# An antibody Fv against putative pterin-4-alpha-carbinolamine dehydratase

The target is a putative pterin-4-alpha-carbinolamine dehydratase: MADLASRECVPCRGGVPPLTGEEIGKLLPQLKGWEVVDEHHLKKTLKFSNFRESQNFVNRVGDLAEEQRHHPEICFGWGVAEITIWTHKIDGLTESDFVLAAKIDRLSEA

The starting Fv, numbered sequentially along each chain, is: VH: QVQLVQSGAEVKKPGASVKVSCKAFGYTFIEGYMHWVRQAPGQGLEWVGWIVARNGNPNYAQKFQGRVTMTRDTSISTAYMELSRLRSDDTAVYYCARNPRSSLRLDIWGQGTMVTVSS VL: DIQMTQSPSSVSASVGDRVTIACRASESIGSRLNWYQQRPGKAPQLLIYAASKLHSGVPSRFSGSGSGTDFTLTINSLQPEDFATYYCQQTKKLPLTFGGGTKLEIK

Co-folded model of the target and the binder:
Amino acid sequence: MADLASRECVPCRGGVPPLTGEEIGKLLPQLKGWEVVDEHHLKKTLKFSNFRESQNFVNRVGDLAEEQRHHPEICFGWGVAEITIWTHKIDGLTESDFVLAAKIDRLSEA
Amino acid sequence: QVQLVQSGAEVKKPGASVKVSCKAFGYTFIEGYMHWVRQAPGQGLEWVGWIVARNGNPNYAQKFQGRVTMTRDTSISTAYMELSRLRSDDTAVYYCARNPRSSLRLDIWGQGTMVTVSS
Amino acid sequence: DIQMTQSPSSVSASVGDRVTIACRASESIGSRLNWYQQRPGKAPQLLIYAASKLHSGVPSRFSGSGSGTDFTLTINSLQPEDFATYYCQQTKKLPLTFGGGTKLEIK
């Protein structure tokens, strides 16, 4: 399969069906530490040493989300960030959700 | 138990509009989609469109674009389909059908609403 | 639009028979195909989703197979309650088109 992190997020117009479990099963192994919840959203929890480190990571995720025009829900605090990704227009998962997750994984590697 | 209950039969003249309701019971209404499917007498099934229950975003088959409006009221777990500028070939049973979250399948159907369009 | 072609349009069979119904898509749909049963005067009911997955409560004599463009619904050991019309539906692209139906009549 093509490298997910090298793709770009595509705007959803609401006219696409959500991904099925079969397609999710092909995409999820390309991610690191993400889980799929109820075939509806991707979720990942990351740990950090302190509040500043979690905040800095969240800001980098925010910059990426703006660039990709595809936005996660983010909750963070002292030493922790929880990132949740889905496509709101269809209330479910699209390939762009997995693309964003893969790009977030690259932020952790840098 | 999970069920969908639709409004009663309608008889309309050409050019009129009809609004069919579909009330959901026994599940969390905002999780999933509501589809509308019609069946003309003696004919097969035809997909009209869907509405995302949580946010109200609809999608319509092109042949109905401009004549159909799908809405929902989450406070009473009810979906609606309104079809305007009716013509005789809109005579059909109109079904609502639930699509549960994350998987495209119509697992619960309403009883159907007969809409008859005659002069 | 993706066109769905069902064959045969009708079939007559006896209780205990094995019946096979075909559905063909105008382009590849992977495994994004559902089967529905509609008994006379009733709303349709889901039988199979994702080409081969049996919906909860559906008897095991029903099975689905295929991927890409060619799909099959099989009923092993036909029962009197299986007298109905069967529809396939693709779920890959909007509009979510149905096949024309196959009417199963018991001889």
């Amino acid at each position: 399969m093509a490298d997910l992190a090298s793709r770009e997020c595509v705007p959803c117009r609401g006219g696409v069906p959500p991904l099925t479990g079969e397609e999710i099963g092909k995409l999820l192994p390309q991610l690191k530490g993400w889980e799929v919840v109820d075939e509806h959203h991707l979720k990942k929890t990351l740990k950090f040493s302190n509040f500043r480190e979690s905040q800095n990571f969240v800001n980098r995720v925010g910059d990426l989300a703006e660039e990709q025009r595809h936005h996660p829900e983010i909750c963070f605090g002292w030493g922790v960030a929880e990132i949740t990704i889905w496509t709101h227009k269809i209330d479910g998962l699209t390939e762009s959700d997995f693309v964003l997750a893969a790009k977030i994984d690259r932020l952790s590697e840098a | 138990q999970v069920q969908l209950v639709q409004s009663g039969a309608e008889v309309k003249k050409p050019g009129a509009s009809v609004k069919v309701s579909c009330k959901a019971f026994g599940y969390t209404f905002i999780e999933g989609y509501m589809h509308w499917v019609r069946q003309a007498p003696g004919q097969g099934l035809e997909w009209v469109g869907w509405i995302v229950a949580r946010n109200g975003n609809p999608n319509y088959a092109q042949k109905f674009q401009g004549r159909v409006t799908m809405t929902r009221d989450t406070s009473i777990s009810t979906a609606y389909m309104e079809l305007s500028r009716l013509r005789s070939d809109d005579t059909a049973v109109y079904y609502c059908a639930r699509n549960p979250r994350s998987s495209l399948r119509l697992d619960i159907w309403g009883q159907g609403t007969m809409v008859t369009v005659s002069s | 639009d993706i066109q769905m072609t069902q064959s045969p349009s009708s079939v007559s069979a006896s209780v205990g028979d094995r019946v096979t119904i075909a559905c063909r898509a105008s382009e590849s749909i992977g495994s994004r195909l559902n089967w529905y049963q509609q008994r006379p005067g009733k709303a349709p009911q889901l039988l199979i989703y994702a080409a081969s997955k049996l919906h909860s409560g559906v008897p095991s004599r029903f099975s689905g197979s295929g991927s890409g463009t060619d799909f099959t619904l099989t009923i092993n050991s036909l029962q009197p309650e299986d007298f109905a019309t069967y529809y396939c539906q693709q779920t890959k692209k909007l509009p979510l088109t149905f096949g024309g139906g196959t009417k199963l009549e018991i001889k």

All structures and outcomes here are computed predictions, with no laboratory measurement behind them.

## VL CDR1 and the helix around target Glu23

The first mutant is VL Arg32→Glu. The arginine rests against target Thr20 and forms a salt bridge with target Glu23. Predicted affinity decreases sharply, and the starting design remains the baseline. The mutant cannot be placed reliably on the target, probably because it gives up the arginine's contacts and sets one acid against another.

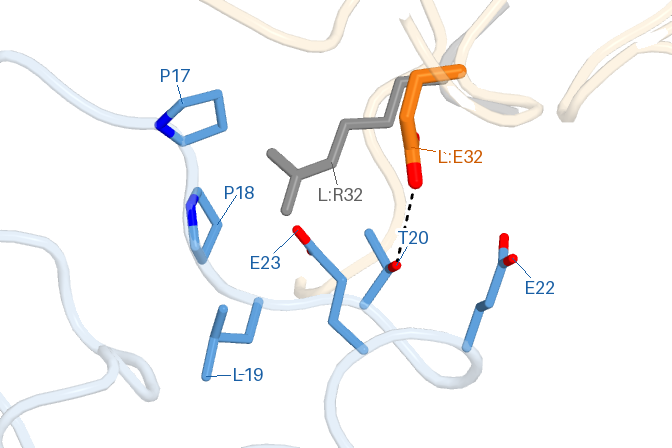
VL Arg32→Glu near target Thr20, Glu22 and Glu23, with the old side chain gray, the new one orange and target residues blue. Each close-up shows one of several predicted models, with close polar atoms joined by dashes; only those that persist from model to model count as bonds in the text.

## VH CDR1, VH CDR3 and the loop around target Glu39

VH Ser102→Pro changes a residue that lies against target Glu39. The substitution is predicted to be beneficial and becomes part of the baseline. Proline keeps that contact, while VH Asn59 loses its hydrogen bond to the backbone of target Gly14, so the contacts do not explain the gain.

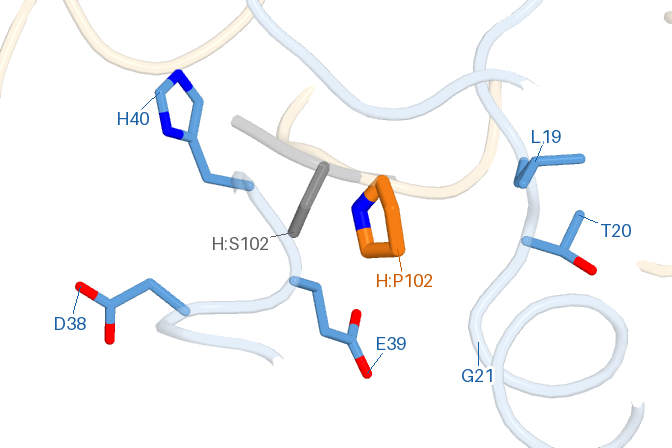
VH Ser102→Pro beside target Thr20, Asp38 and Glu39.

VH Glu31→Lys reverses the charge of a residue with no lasting target contact. It is predicted to be neutral and is not kept. The lysine also finds no steady partner. Elsewhere, VH Arg101 gains a salt bridge to target Asp38 and VL Arg32 a hydrogen bond to the backbone of target Pro18, with no evident benefit.

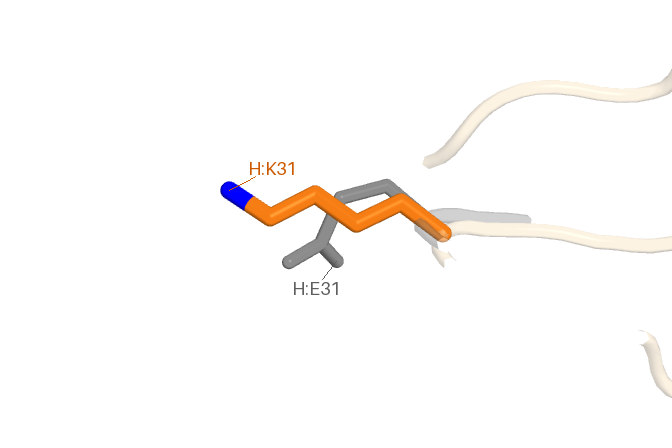
VH Glu31→Lys, with no target residue close enough to draw.

Next comes VH Ala53→Leu + VH Pro102→Phe + VL Lys92→Arg. The alanine has no regular partner, the proline sits against target Glu39, and the lysine grazes target Pro17. This mutant is expected to be a weaker binder, so the baseline stands. Phenylalanine covers target Asp38 as well as Glu39, and VL Arg32 gains the bond to target Pro18, while the other substitutions leave contacts unchanged. An aromatic ring may suit two carboxylates poorly, but its effect is not isolated.

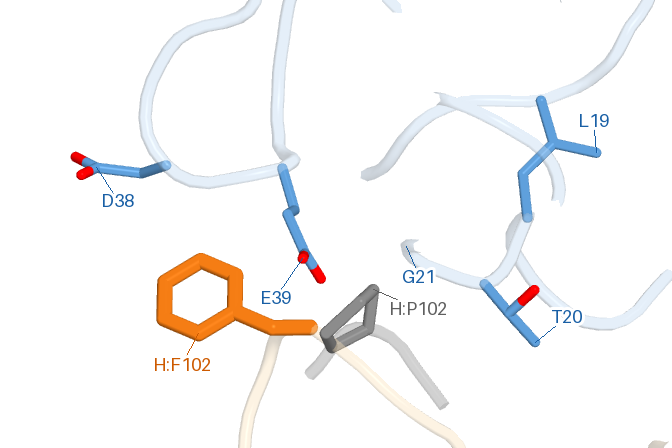
VH Pro102→Phe near target Asp38 and Glu39.

In VH Ile30→Thr + VH Pro102→Gly + VH Arg105→Glu, the outgoing isoleucine brushes target Asp91, the proline meets target Glu39, and the arginine has no stable contact. The combination is predicted to be advantageous, and all three substitutions carry forward. Threonine still skims target Asp91, glycine lightly touches target Leu19, Thr20 and Glu39, and glutamate stays unengaged. VH Asn55 and VL Arg32 gain hydrogen bonds to the target backbone at Lys89 and Pro18, respectively. The loops may settle more favorably, though no single substitution can take the credit.

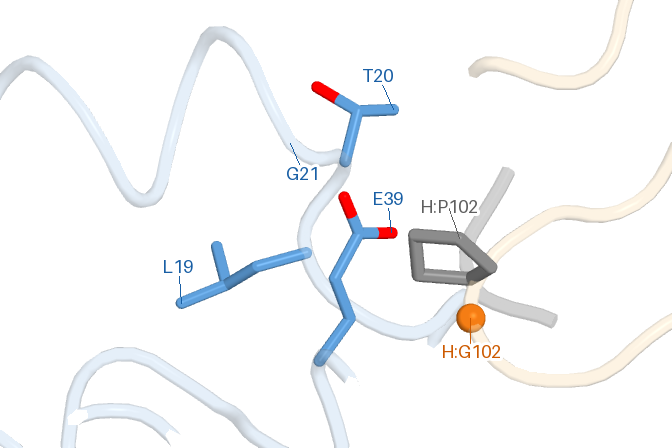
VH Pro102→Gly beside target Leu19, Thr20 and Glu39.

VH Glu31→Lys returns on this baseline, where the glutamate still lacks a steady partner. Predicted affinity increases, and the lysine is kept. It now forms a salt bridge with target Asp38, the likely source of the gain. The three intervening substitutions may have brought that acid within reach, which would explain why the same change was neutral before.

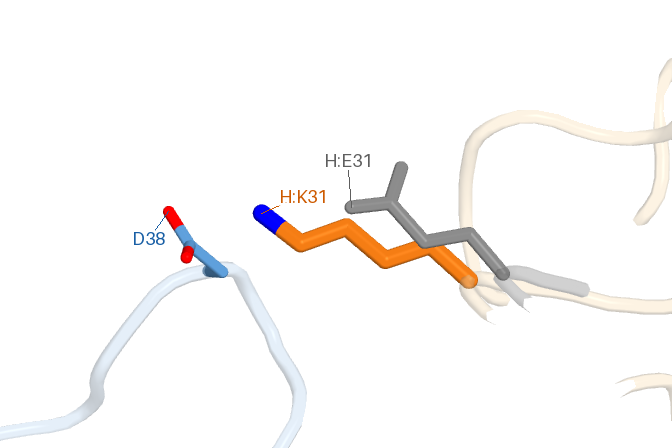
VH Glu31→Lys with target Asp38.

## The surface spanning target Gly14, Pro18 and Ile90

VH Val52→Pro + VH Arg101→Ile + VL Arg32→Lys alters three loops. The valine now lies against target Asp91, VH Arg101 just reaches target Glu39, and VL Arg32 engages target Pro18, Thr20 and Glu23. The mutant is predicted to be strongly deleterious and is dropped.

Proline keeps the contact with target Asp91 and isoleucine leans on target Glu39, but lysine retains only the salt bridge to target Glu23. VH Tyr33 loses its packing against target Ile90, VH Arg54 its salt bridge to target Asp91, and VH Asn55 its bond to target Lys89. New contacts from VH Trp50 to target Pro17 and Pro18, and from VH Arg54 to target His40, do not compensate. Charge alone may be insufficient at VL position 32, although either VH substitution could also be responsible.

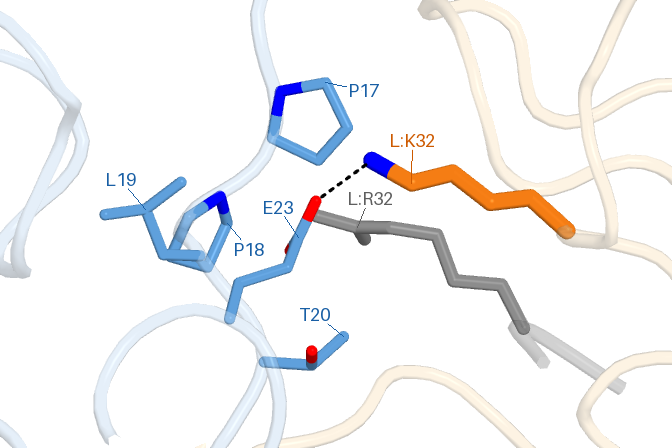
VL Arg32→Lys near target Pro18, Thr20 and Glu23.

VH Tyr33→Pro replaces a residue that nestles against target Pro18 and Ile90 and hydrogen-bonds to the latter's backbone. Predicted affinity decreases greatly, leaving the baseline in place. Proline makes no lasting contact, and VH Asn55 loses its bond to target Lys89. Tyrosine probably suits this spot because it offers both a broad ring for the nonpolar side chains and a hydroxyl for the backbone.

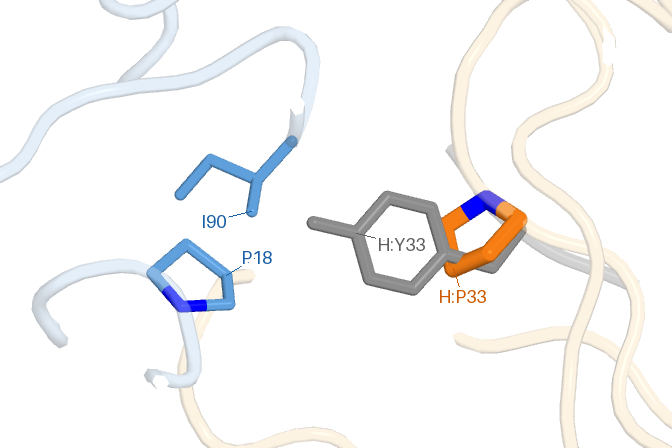
VH Tyr33→Pro beside target Pro18 and Ile90.

VH Tyr33→Phe + VH Val52→Thr + VH Arg54→Tyr changes the same tyrosine and two residues lying against target Asp91, with which the arginine forms a salt bridge. The result is expected to be a much weaker binder and is set aside. No dependable binding geometry emerges. Losing the tyrosine hydroxyl at VH position 33 and the positive charge at 54 are plausible causes that cannot be separated here.

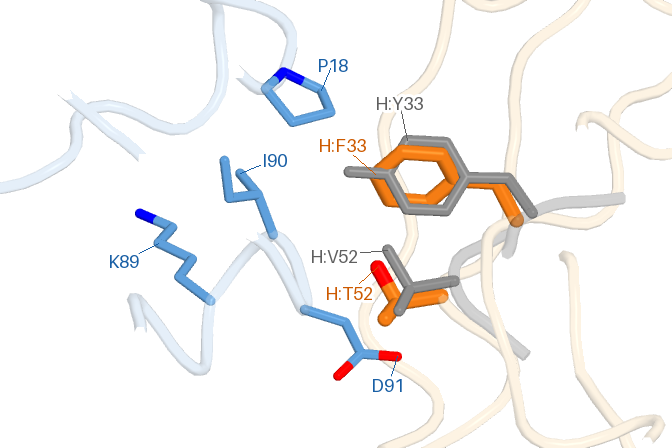
VH Tyr33→Phe + VH Val52→Thr near target Pro18, Ile90 and Asp91.

In VH Asn59→Tyr + VH Ser103→His + VL Lys92→Glu, the serine and lysine being replaced make glancing contact with target Thr20 and Pro17, respectively. The asparagine, in this baseline, again bonds to the backbone of target Gly14. The set is predicted to be severely damaging and is not adopted. Its placement is uncertain, so crowding by the two larger side chains is only a possible explanation.

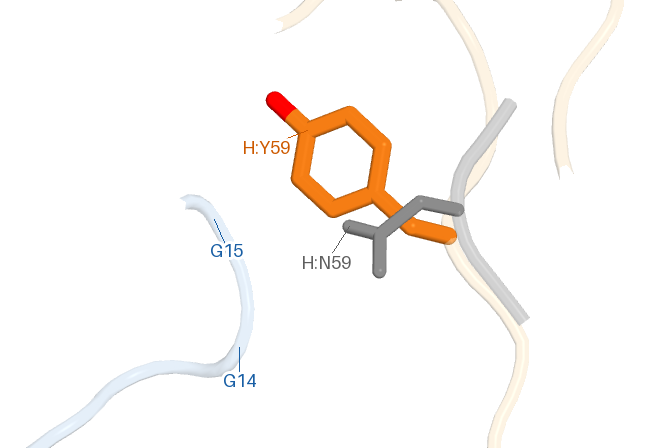
VH Asn59→Tyr beside target Gly14 and Gly15.

VH Asn59→Asp changes only that partner of target Gly14. It is predicted to be tolerated, with no clear gain, and the baseline keeps asparagine. Aspartate bonds to the backbone of target Gly15 instead, suggesting that a small polar side chain can find more than one anchor on this loop.

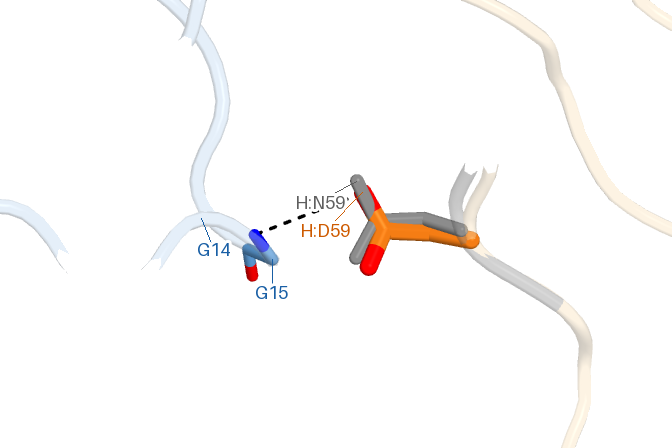
VH Asn59→Asp with target Gly14 and Gly15.

## VH CDR3 and its neighbors

VH Tyr33→Phe + VH Gly102→Ile + VH Leu104→Lys involves the tyrosine on target Pro18 and Ile90, a glycine whose backbone now bonds to target Glu39, and a leucine covering target Pro17 and Pro18. A large decrease in predicted affinity rules it out. The complex is too uncertain for contacts to be read. A charge against two nonpolar proline rings could be costly, as could the missing hydroxyl or the branched isoleucine.

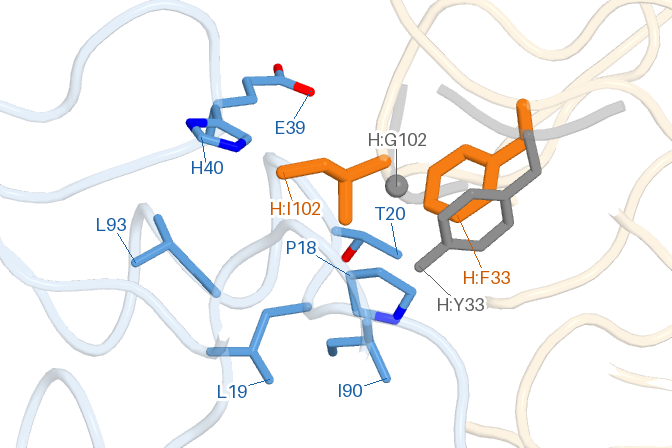
VH Gly102→Ile + VH Tyr33→Phe among target Pro18, Glu39 and Ile90.

VH Asn99→Asp + VH Gly102→Phe + VH Leu104→Arg replaces an asparagine with no consistent contact, along with the same glycine at target Glu39 and leucine on the target prolines. It is predicted to be highly deleterious, and the baseline is unchanged. Again no trustworthy arrangement is found. Both this mutant and the previous one swap the leucine for a cation and the glycine for a bulky hydrophobic residue, so either change may contribute.

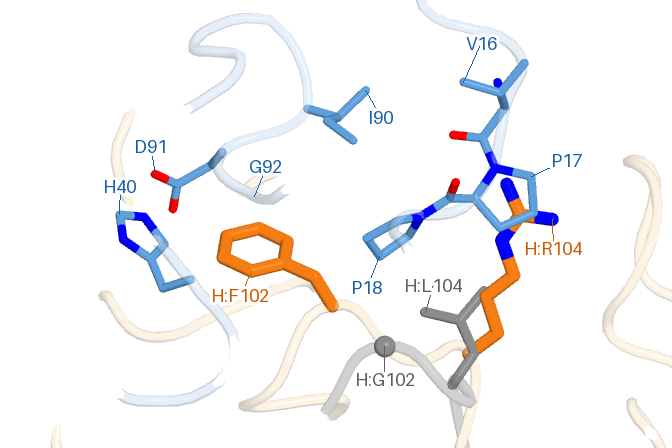
VH Gly102→Phe + VH Leu104→Arg, laid onto the baseline's pose, near target Pro17, Pro18 and His40.

VH Tyr33→Asn + VH Val52→Tyr + VH Gly102→Ser changes the partners of target Pro18 and Ile90, of target Asp91, and of target Glu39, respectively. This mutant is expected to be a far weaker binder and is discarded. Its contacts cannot be assigned reliably. Loss of the ring at VH position 33 is a likely contributor, given the earlier result with proline alone.

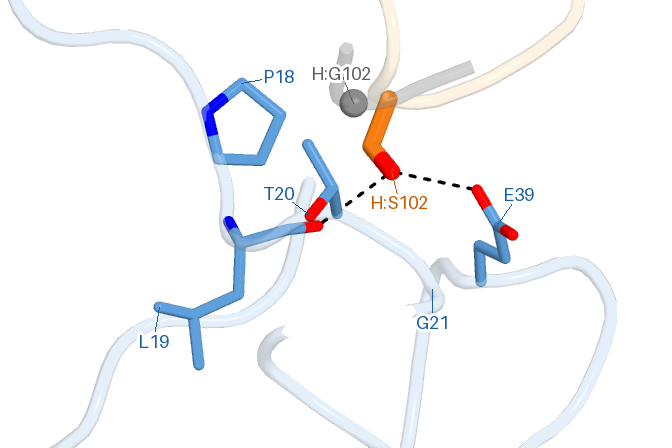
VH Gly102→Ser near target Pro18, Thr20 and Glu39.

## The loops around target Thr20

VL Arg32→Tyr replaces the residue that bonds to the backbone of target Pro18, rests on target Thr20 and pairs with target Glu23. The substitution is predicted to be very damaging, so arginine stays. Tyrosine touches and hydrogen-bonds to target Thr20 and Glu23, while VH Arg101 gains a salt bridge to target Asp38 and packing against it and target His40. These additions apparently cannot replace arginine's combination of a charge pair and a backbone bond.

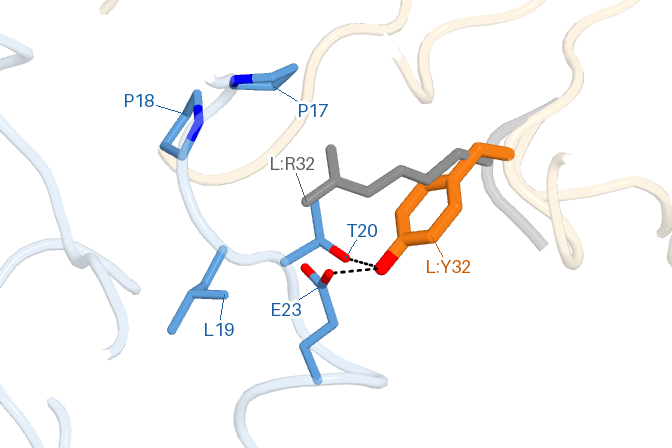
VL Arg32→Tyr beside target Pro18, Thr20 and Glu23.

In VH Thr30→Ala + VH Ser103→Leu + VL Ser31→Asp, the original VH residues lightly touch target Asp91 and Thr20, respectively, and the VL serine hydrogen-bonds to target Glu22. Predicted affinity decreases steeply, and none of the three is retained. No clear binding mode emerges. Repulsion between the new aspartate and target Glu22 is plausible, as is crowding by the leucine.

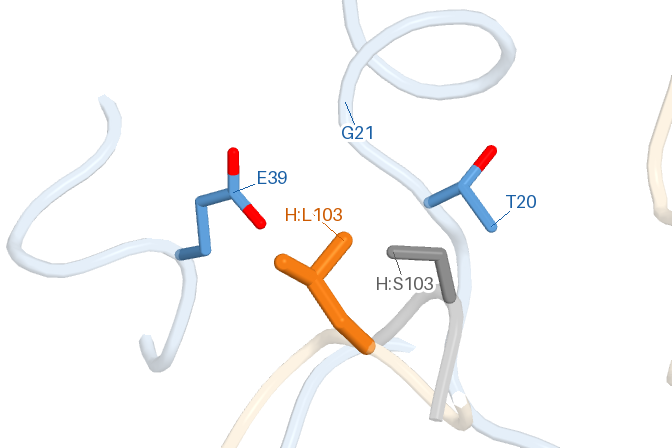
VH Ser103→Leu near target Thr20, Gly21 and Glu39.

VH Gly102→Lys adds a long side chain where the backbone bonds to target Glu39. The change is predicted to be neutral, and glycine stays. Lysine lies along target Pro18, Thr20 and Glu39, while VH Asn57 gains contacts with target His88 and Lys89, and VH Pro58 with the latter. These gains may be offset by lost packing of VH Arg54 on target Asp91 and VH Leu104 on target Pro17, and by the lost bond from VH Asn55 to target Lys89.

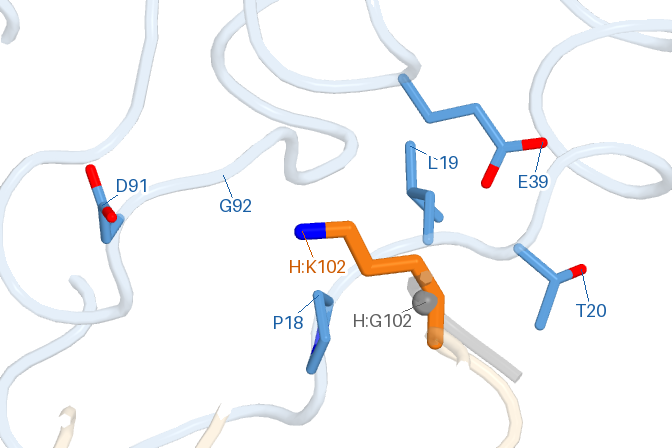
VH Gly102→Lys among target Pro18, Thr20 and Glu39.

## The whole interface

The best design carries VH Ile30→Thr + VH Glu31→Lys + VH Ser102→Gly + VH Arg105→Glu. It is expected to be a much stronger binder than the starting Fv, with moderate confidence in the modelled interface.

Its sequence is: VH: QVQLVQSGAEVKKPGASVKVSCKAFGYTFTKGYMHWVRQAPGQGLEWVGWIVARNGNPNYAQKFQGRVTMTRDTSISTAYMELSRLRSDDTAVYYCARNPRGSLELDIWGQGTMVTVSS VL: DIQMTQSPSSVSASVGDRVTIACRASESIGSRLNWYQQRPGKAPQLLIYAASKLHSGVPSRFSGSGSGTDFTLTINSLQPEDFATYYCQQTKKLPLTFGGGTKLEIK

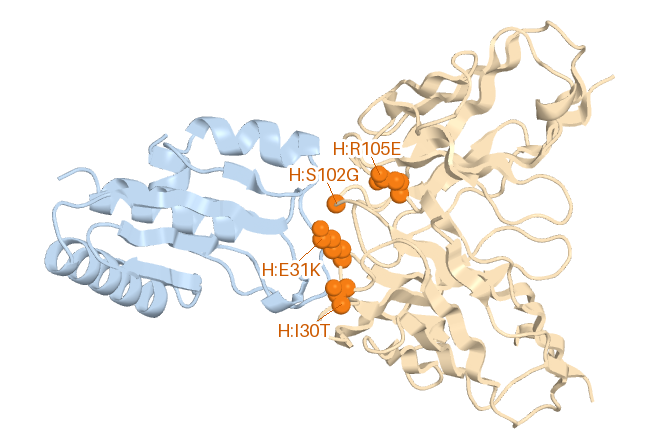
The final complex, with the target pale blue, the binder pale orange and side chains that differ from the start as orange spheres.

The predictions favor nonpolar packing on target Pro17, Pro18 and Ile90, together with positive charges placed to meet the target's acids. The clearest preferences, each backed by single substitutions, are VH Tyr33 for its ring and hydroxyl at target Pro18 and Ile90, and VL Arg32 for engaging target Glu23 and the Pro18 backbone at once. VH Lys31 helps when it can reach target Asp38.

Combined mutants give less direct support for hydrophobic VH Leu104 on the target prolines, positive VH Arg54 at target Asp91, and small, uncharged VL Ser31 at target Glu22. VH Asn55, Asn57 and Asn59 supply hydrogen bonds to the target backbone, and aspartate is tolerated at the last of these. VH position 102 accepts glycine or lysine about equally.

The predictions argue against removing the VH Tyr33 ring or replacing VL Arg32. More tentatively, they disfavor a positive charge at VH position 104, bulky hydrophobic residues at VH position 102 and larger side chains at VH position 103. New contacts are not expected to improve affinity when they come at the expense of the main anchors.